Researcher: The target is a RidA family protein from an Actinomycetota bacterium.

Target sequence: MTGEAPLSDRLETPQMLAPAGLMTPRAHYSHGVATEEWVFVAGETATGPDGQLVGVDDITAQTTQTIANIATVLAEVGLGLGDVVSTTVYLPSFDHYRAFDAAYAAAFGEHRPARATLGCTLVHPALLVEIQAVAVRPRPSVP

Starting antibody Fv, with heavy (HC) and light (LC) chains each numbered sequentially: VH: QVQLVQSGAEVKKPGSSVKVSCKASGGTSSLITDSWVRQAPGQGLEWMGGILPALGRVNYAQKFQGRVTITADESTSTAYMELSSLRSEDTAVYYCARESLVRPNAQFWGQGTLVTVSS VL: DIQMTQSPSSLSASVGDRVTITCRASQSVSNRLNWYQQKPGKAPKLLIYAASRLNSGVPSRFSGSGSGTDFTLTISSLQPEDFATYYCQQDAIYPRTFGQGTKVEIK

The two are predicted to dock like this:
Amino acid sequence: MTGEAPLSDRLETPQMLAPAGLMTPRAHYSHGVATEEWVFVAGETATGPDGQLVGVDDITAQTTQTIANIATVLAEVGLGLGDVVSTTVYLPSFDHYRAFDAAYAAAFGEHRPARATLGCTLVHPALLVEIQAVAVRPRPSVP
Amino acid sequence: QVQLVQSGAEVKKPGSSVKVSCKASGGTSSLITDSWVRQAPGQGLEWMGGILPALGRVNYAQKFQGRVTITADESTSTAYMELSSLRSEDTAVYYCARESLVRPNAQFWGQGTLVTVSS
Amino acid sequence: DIQMTQSPSSLSASVGDRVTITCRASQSVSNRLNWYQQKPGKAPKLLIYAASRLNSGVPSRFSGSGSGTDFTLTISSLQPEDFATYYCQQDAIYPRTFGQGTKVEIK
């Protein structure tokens, strides 16, 4: 067992991600937090580049925009949706689950992260989906 | 692998329009962006605009706003760029390029389409 | 719009030389900076993405560094196939913008 590395050898401060292509957070959170091995993406919603809701009453458009926002966070550290290992999906209603799932599948293509899908109240009634994600970073090559 | 094949070279008169196509093969994700980049003879690369078809989102460089129209037909996997009111300085090679949000290091470029504007 | 300024516009170098090309953005692009290589008559080829990440199949003599507004492409030991024009490009916001290009020529 390798034990804990000396403090000076570890990341002492995780990197807070603030992509220029996303709205500045209006609450106390970062769009993402990168560690050496993992990138944690905040629960994203269907906010467009200007901070306005994309796809009013349209779960397909909202799901697509939400996943595009996740990709924008991952791009800050050179990752893409193909690096996502886990998603947590929050829906205020299952009435449109099939449309959500179809849009989700189209966005990820052949990549299939581990997923949880839950019913819950979201912070604004116009939001139809929120997705939180975790991605893995590649390990450095060693000669 | 994604391949992008563009329509052939064109010779146009000033004041006319040109529409260049870019057909993609391969790829499985709806989250792609198709961009158009031109290069006049002996000059640098100039981004003209791009489209994210899954969201119906189009962006144009200010220089081309009002003269360029970028569209996509997802059923045929084809993007289009139309440039109107052509001038001699629009003589250039026009490239399409695709980026995927699944694999950000995977970019694909078309072979380029020469458009010559002369009287 | 974010203006991208490359320096130098051109340079002459010999095989084996270390070559450094700089790119400055008029406002922060965080690490959303790409480097392209283009040879005459060919489409551009992506070398570096996210400021410092090597694209697949790109030789390790190429490296990128920087964040925010100041970025550098380095070729540690120039090879005959590296004589080309190099462009930086930001993809942080729309419109995407390219630098003017840097032509690397045989001395």

Modeller: All structures and binding outcomes here are predicted, and none is measured.

Researcher: What does HC S29L/A54L do?

Modeller: The modelled interface deteriorates sharply. HC Ser29 in CDR-H1 hydrogen-bonds to the backbone of target Ala107, while HC Ala54 in CDR-H2 only grazes target Thr64. Leucine has no hydroxyl and adds bulk at both sites, but the mutant cannot be placed reliably, so the cause is uncertain. The start remains the working design.

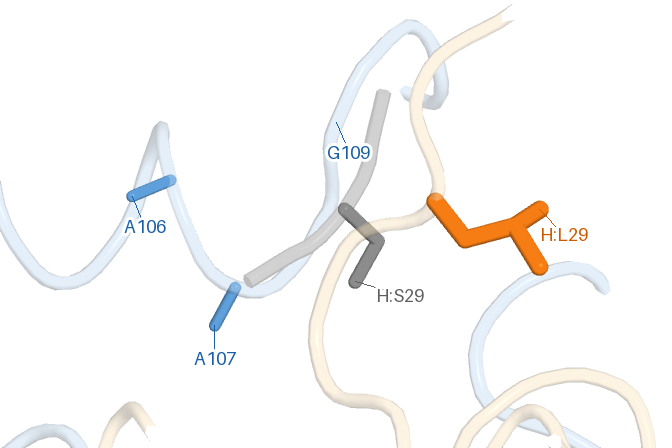
HC S29L, overlaid on the earlier pose near target Ala106, Ala107 and Gly109, with the old side chain gray, the new one orange and target residues blue. In every panel, a dashed line is a polar contact in that particular model; the text goes by what most predictions agree on, which may be fewer bonds.

Researcher: And HC L31M/L55I?

Modeller: This pair comes out ahead in the prediction and becomes the working design. In CDR-H1, HC Met31 keeps leucine's contacts with target Ala68 and Ala107 and trades Ile67 for Leu81. In CDR-H2, HC Ile55 retains target Thr64 and Gln65 and adds Ala68, although LC Tyr49 loses target Gly78. Flexible methionine may suit this largely nonpolar surface, but the pair cannot assign credit.

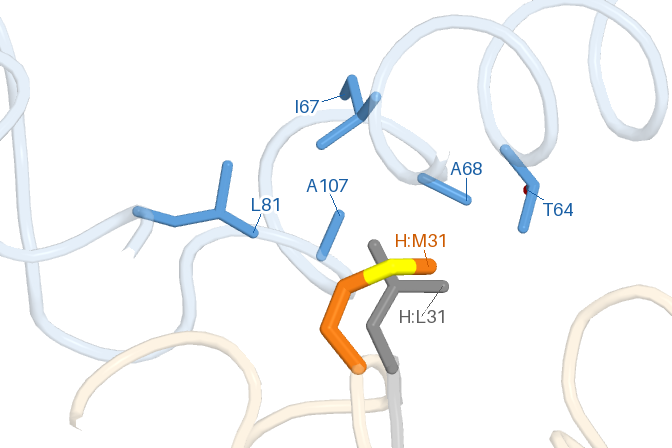
HC L31M with target Thr64, Ile67, Ala68, Leu81 and Ala107.

Researcher: What about HC V102M with LC R53F?

Modeller: The modelled interface improves, and both mutations are carried forward. HC Met102 in CDR-H3 keeps valine's backbone hydrogen bonds to target Leu81 and Gly82, while its longer side chain reaches beyond Leu81 to Phe108 and His111. In CDR-L2, LC Phe53 gives up a hydrogen bond to the backbone of target Val77 and rests against Ala5, Val77 and Gly78. It also removes a positive charge near target Arg137. These gains plausibly outweigh a lost salt bridge between LC Arg32 and target Glu76.

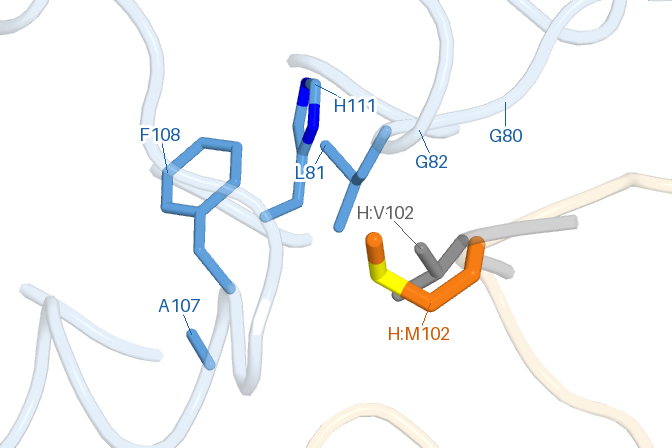
HC V102M with target Leu81, Gly82, Phe108 and His111.

Researcher: How does HC S29D with LC R32L fare?

Modeller: It falls far behind in the prediction, with no dependable binding arrangement, and is dropped. Aspartate cannot donate a hydrogen bond to the backbone of target Ala107 as HC Ser29 can. LC Arg32, in CDR-L1, lies against target Ala75, and leucine removes its positive charge beside Glu76. Either change could be responsible.

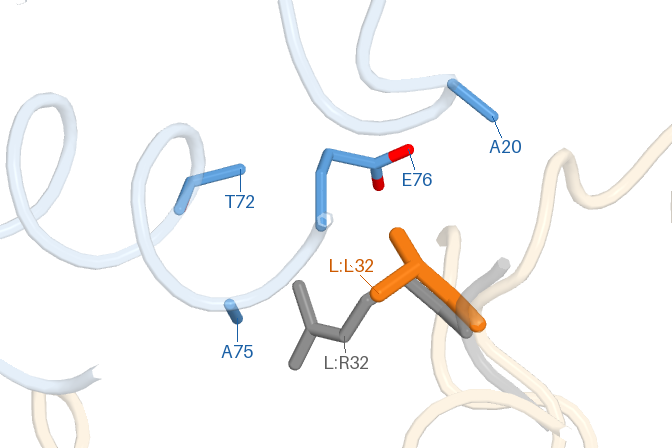
LC R32L, overlaid on the earlier pose near target Ala20, Thr72, Ala75 and Glu76.

Researcher: What happens with HC M102T alone?

Modeller: It is predicted to be very harmful, so methionine stays. Threonine preserves the backbone bonds to target Leu81 and Gly82 but loses the packing against Leu81, Phe108 and His111. HC Ser30 also loses its bond to target Ala107. This single mutation suggests that the side chain's nonpolar reach matters alongside the backbone pairing.

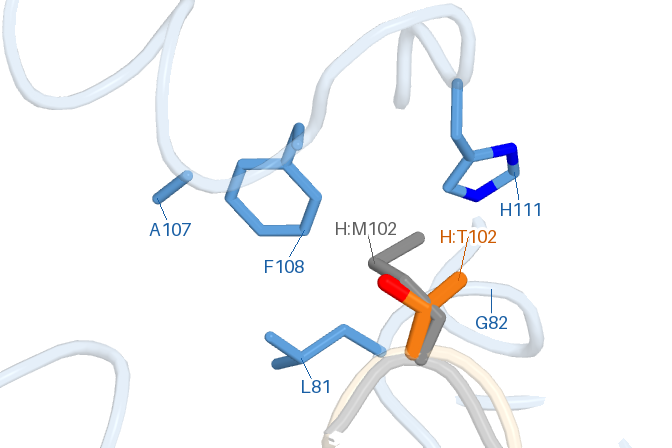
HC M102T with target Leu81, Gly82, Phe108 and His111.

Researcher: And HC M102I/P104M?

Modeller: The modelled interface deteriorates greatly, and neither is kept. HC Ile102 holds the backbone bonds and touches target Leu81 and Phe108, but misses His111. HC Met104 adds target Ala75 to proline's contacts with Gly78 and Leu79, while HC Leu101 loses target Ala68. Removing proline may loosen CDR-H3, at a cost the added contact does not repay.

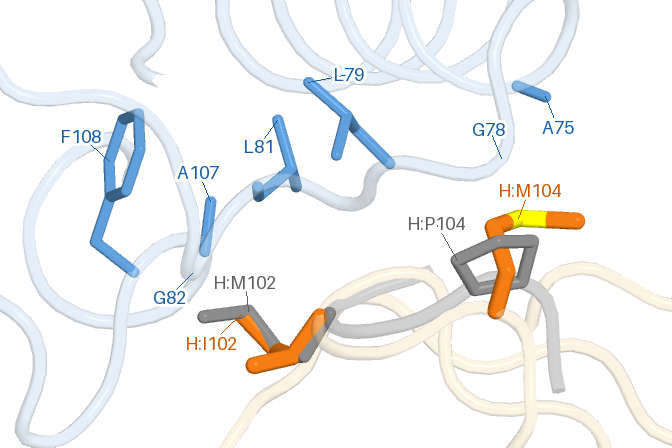
HC M102I/P104M with target Ala75, Gly78, Leu79, Leu81 and Phe108.

Researcher: What does HC I55F with LC R32M give?

Modeller: A mutant that comes out far behind in the prediction and is set aside. HC Phe55 meets target Thr64 and Gln65, where isoleucine in the working design meets Ala61 and Thr64. LC Met32 keeps target Ala75 and adds Glu76. These contacts do not explain so large a drop, though the ring's bulk or the missing positive charge might.

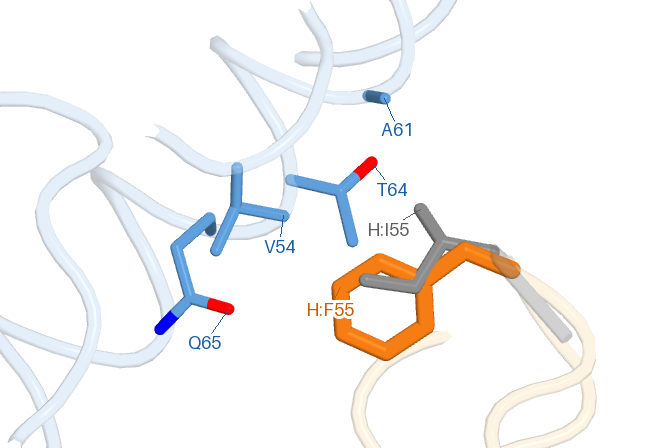
HC I55F with target Val54, Ala61, Thr64 and Gln65.

Researcher: How about HC R57I/M102Y?

Modeller: The pair is predicted to be strongly harmful and is discarded. In CDR-H2, HC Ile57 only brushes target Val54 and Gln65, as arginine does. HC Tyr102 touches target Leu81, Gly82 and Phe108, but loses His111 and the backbone bond to Gly82. HC Ser29 also loses its bond to target Ala107, and HC Ser30 its backbone pairing with Ala106. The rigid ring may fit poorly enough to displace CDR-H1.

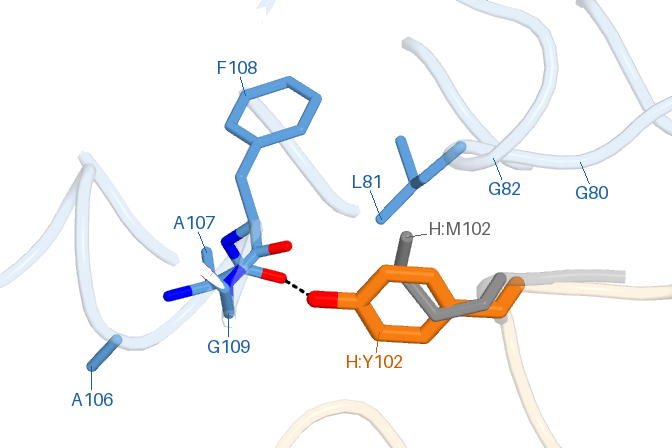
HC M102Y with target Leu81, Gly82, Ala106, Ala107 and Phe108.

Researcher: What does HC I55L do by itself?

Modeller: Restoring leucine is predicted to be helpful, and it enters the working design. It keeps isoleucine's contacts with target Ala61 and Thr64 and adds Gln65. The two residues are the same size, so branching farther from the backbone probably fits this helix better. That hints that HC Met31 drove the earlier paired gain, although the background has since changed.

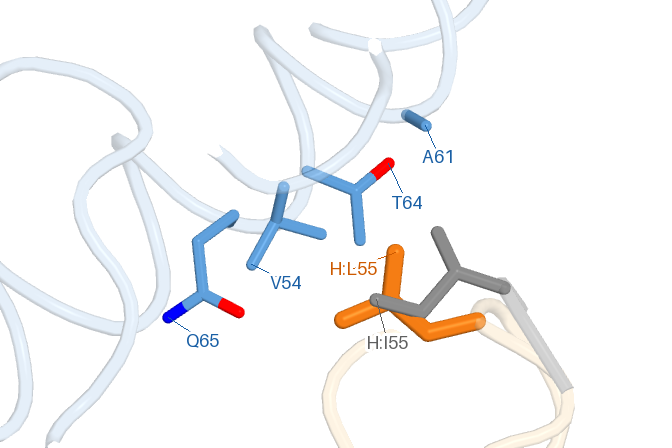
HC I55L with target Val54, Ala61, Thr64 and Gln65.

Researcher: And HC S30D with LC F53A?

Modeller: The modelled interface deteriorates severely, leaving the working design as it is. HC Ser30 bonds to the backbone of target Ala106 and Ala107, and LC Phe53 covers target Val77 and Gly78, but neither replacement keeps a consistent contact. HC Thr28, Ser29 and Met31 also lose target Glu110, Ala107 and Thr64, respectively. Weakening both chains' footholds together may let the antibody shift.

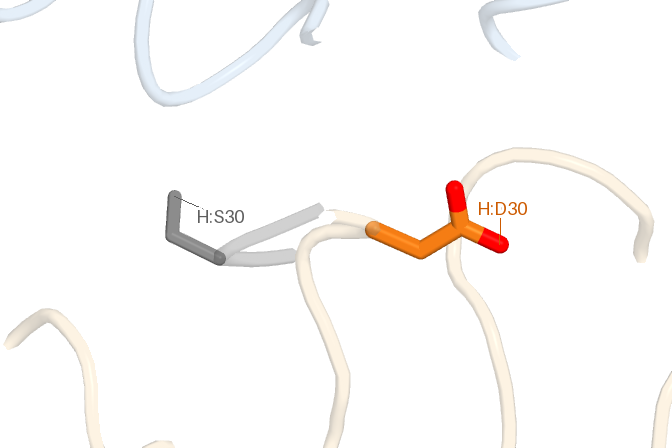
HC S30D, with the old binder overlaid on the new pose and no target residue near enough to draw.

Researcher: What about HC S30D alone?

Modeller: It comes out behind in the prediction, though less severely, and is not kept. Aspartate retains the packing and backbone pairing with target Ala106 but loses serine's side-chain bonds to Ala106 and Ala107. A negative charge probably sits badly near their backbone carbonyls. The milder loss suggests that removing the LC Phe53 ring contributed to the previous result.

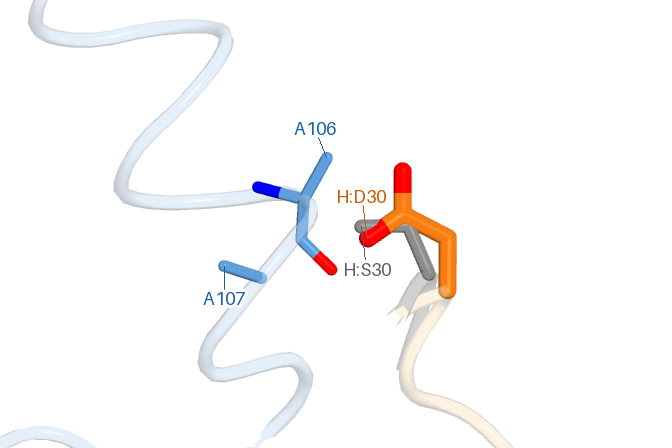
HC S30D with target Ala106 and Ala107.

Researcher: How does HC M102I with LC F53R compare?

Modeller: It is predicted to be harmful, so both positions stay unchanged. HC Ile102 again misses target His111. LC Arg53 bonds to the backbone of target Val77 and touches Gly78, but brings positive charge back near Arg137. The loss is smaller than with HC M102I/P104M, which hints that replacing the proline carries its own cost.

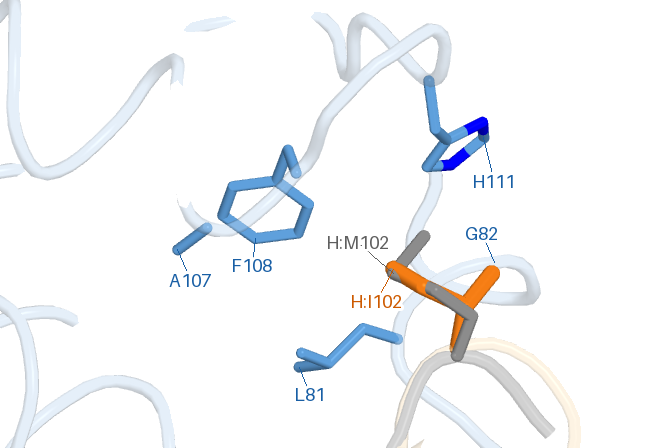
HC M102I with target Leu81, Gly82, Phe108 and His111.

Researcher: And HC M102A with LC F53Y?

Modeller: This mutant comes out far behind in the prediction and is dropped. HC Ala102 keeps only the backbone bonds to target Leu81 and Gly82, and HC Thr28 loses target Glu110. LC Tyr53 preserves the ring contacts and adds hydrogen bonds to target Arg137 and the Val77 backbone. The resemblance to HC M102T points to the shortened side chain as the likelier cause.

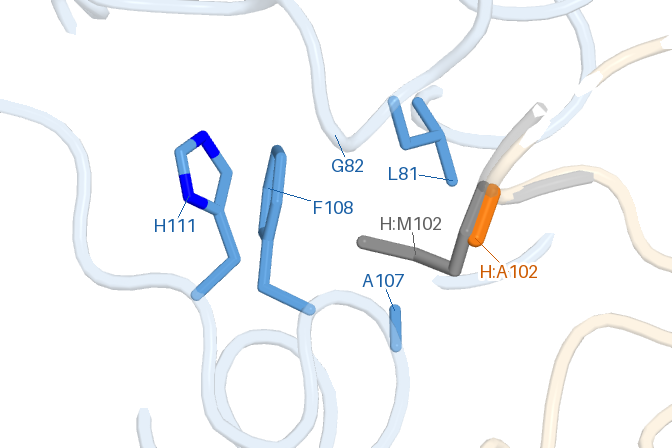
HC M102A with target Leu81, Gly82, Phe108 and His111.

Researcher: What does HC S30N with LC N31Q do?

Modeller: The modelled interface improves, and both join the working design. HC Asn30 keeps the packing and backbone pairing with target Ala106 but loses serine's side-chain bonds. In CDR-L1, LC Gln31 gives up asparagine's hydrogen bonds to target Glu76 and only skims Gln15 and Glu76. The contacts do not account for the gain. Since asparagine and aspartate make the same contacts at HC position 30, charge may be aspartate's problem, though the accompanying mutation clouds that comparison.

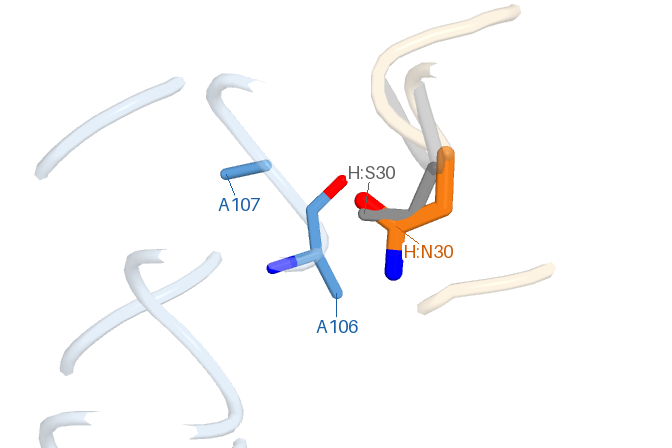
HC S30N with target Ala106 and Ala107.

Researcher: What about HC M31L with LC F53Y?

Modeller: The prediction puts it behind, and neither is kept. HC Leu31 retains target Thr64, Ala68 and Ala107 and gains a backbone bond to Ala107, but loses Ile67 and Leu81. LC Tyr53 keeps the ring contacts and bonds to the backbone of target Val77. The added bonds apparently fail to offset methionine's broader packing, although tyrosine could carry a cost too.

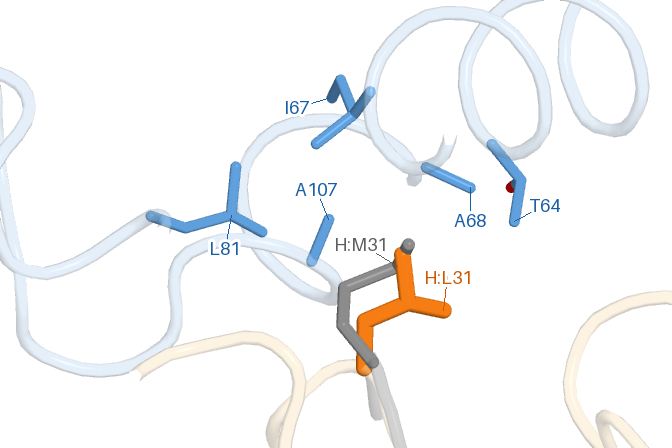
HC M31L with target Thr64, Ile67, Ala68, Leu81 and Ala107.

Researcher: And HC M31L/L101I?

Modeller: The modelled interface deteriorates markedly, and the pair is discarded. Of methionine's partners, HC Leu31 keeps only target Thr64 and Ala107. HC Ile101 in CDR-H3 still touches target Ala68 and Ala71 but loses its backbone bond to Leu81. HC Ser29 and Asn30 release target Ala107 and Ala106, although LC Gln31 gains a bond to target Glu76. Branching next to the backbone at HC position 101 may disturb the loop's pairing.

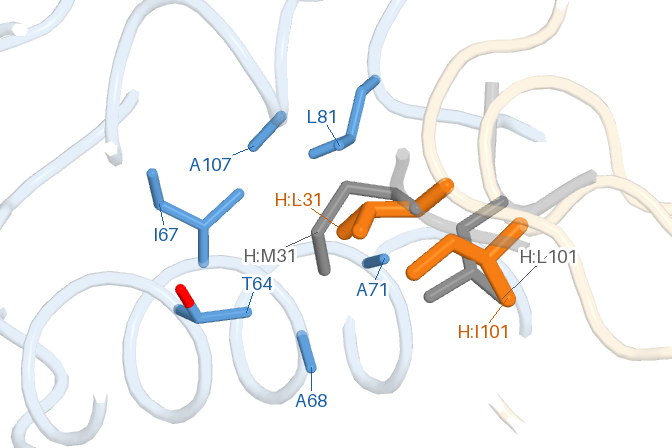
HC M31L/L101I with target Thr64, Ile67, Ala68, Ala71, Leu81 and Ala107.

Researcher: Which design is best overall?

Modeller: The one with HC S30N/L31M/V102M and LC N31Q/R53F. It comes out far ahead of the start in the prediction, with a confidently modelled interface.

Its sequence is: VH: QVQLVQSGAEVKKPGSSVKVSCKASGGTSNMITDSWVRQAPGQGLEWMGGILPALGRVNYAQKFQGRVTITADESTSTAYMELSSLRSEDTAVYYCARESLMRPNAQFWGQGTLVTVSS VL: DIQMTQSPSSLSASVGDRVTITCRASQSVSQRLNWYQQKPGKAPKLLIYAASFLNSGVPSRFSGSGSGTDFTLTISSLQPEDFATYYCQQDAIYPRTFGQGTKVEIK

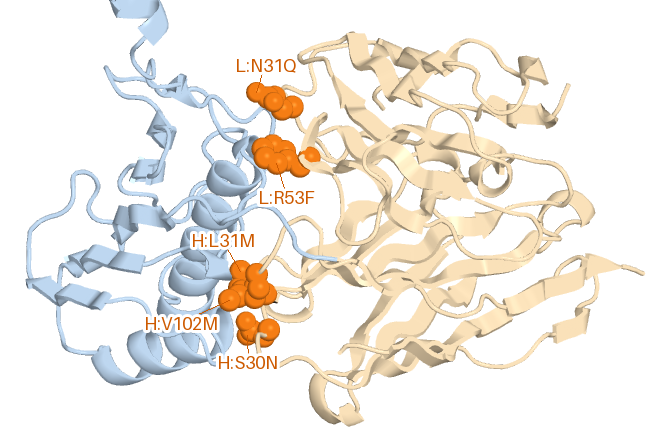
The final complex, with the target pale blue, the binder pale orange and side chains that differ from the start as orange spheres.

Researcher: What does this target want from a binder?

Modeller: The predictions favor flexible nonpolar side chains supported by backbone hydrogen bonds. HC Leu101 and Met102 pair with the backbone at target Leu81 and Gly82, and Met102 reaches Phe108 and His111. HC Met31 spans target Thr64, Ile67, Ala68, Leu81 and Ala107, while HC Leu55 fits Ala61, Thr64 and Gln65. Small, neutral polar residues at HC positions 29 and 30 suit target Ala106 and Ala107, and LC Phe53 covers target Val77 and Gly78.

The clearest things to avoid are threonine at HC position 102, aspartate at 30 and isoleucine in place of leucine at 55. Paired mutations also argue, less firmly, against other short or aromatic residues at HC position 102, positive charge near target Arg137, and replacing HC Ser29, Leu101, Pro104 or LC Arg32.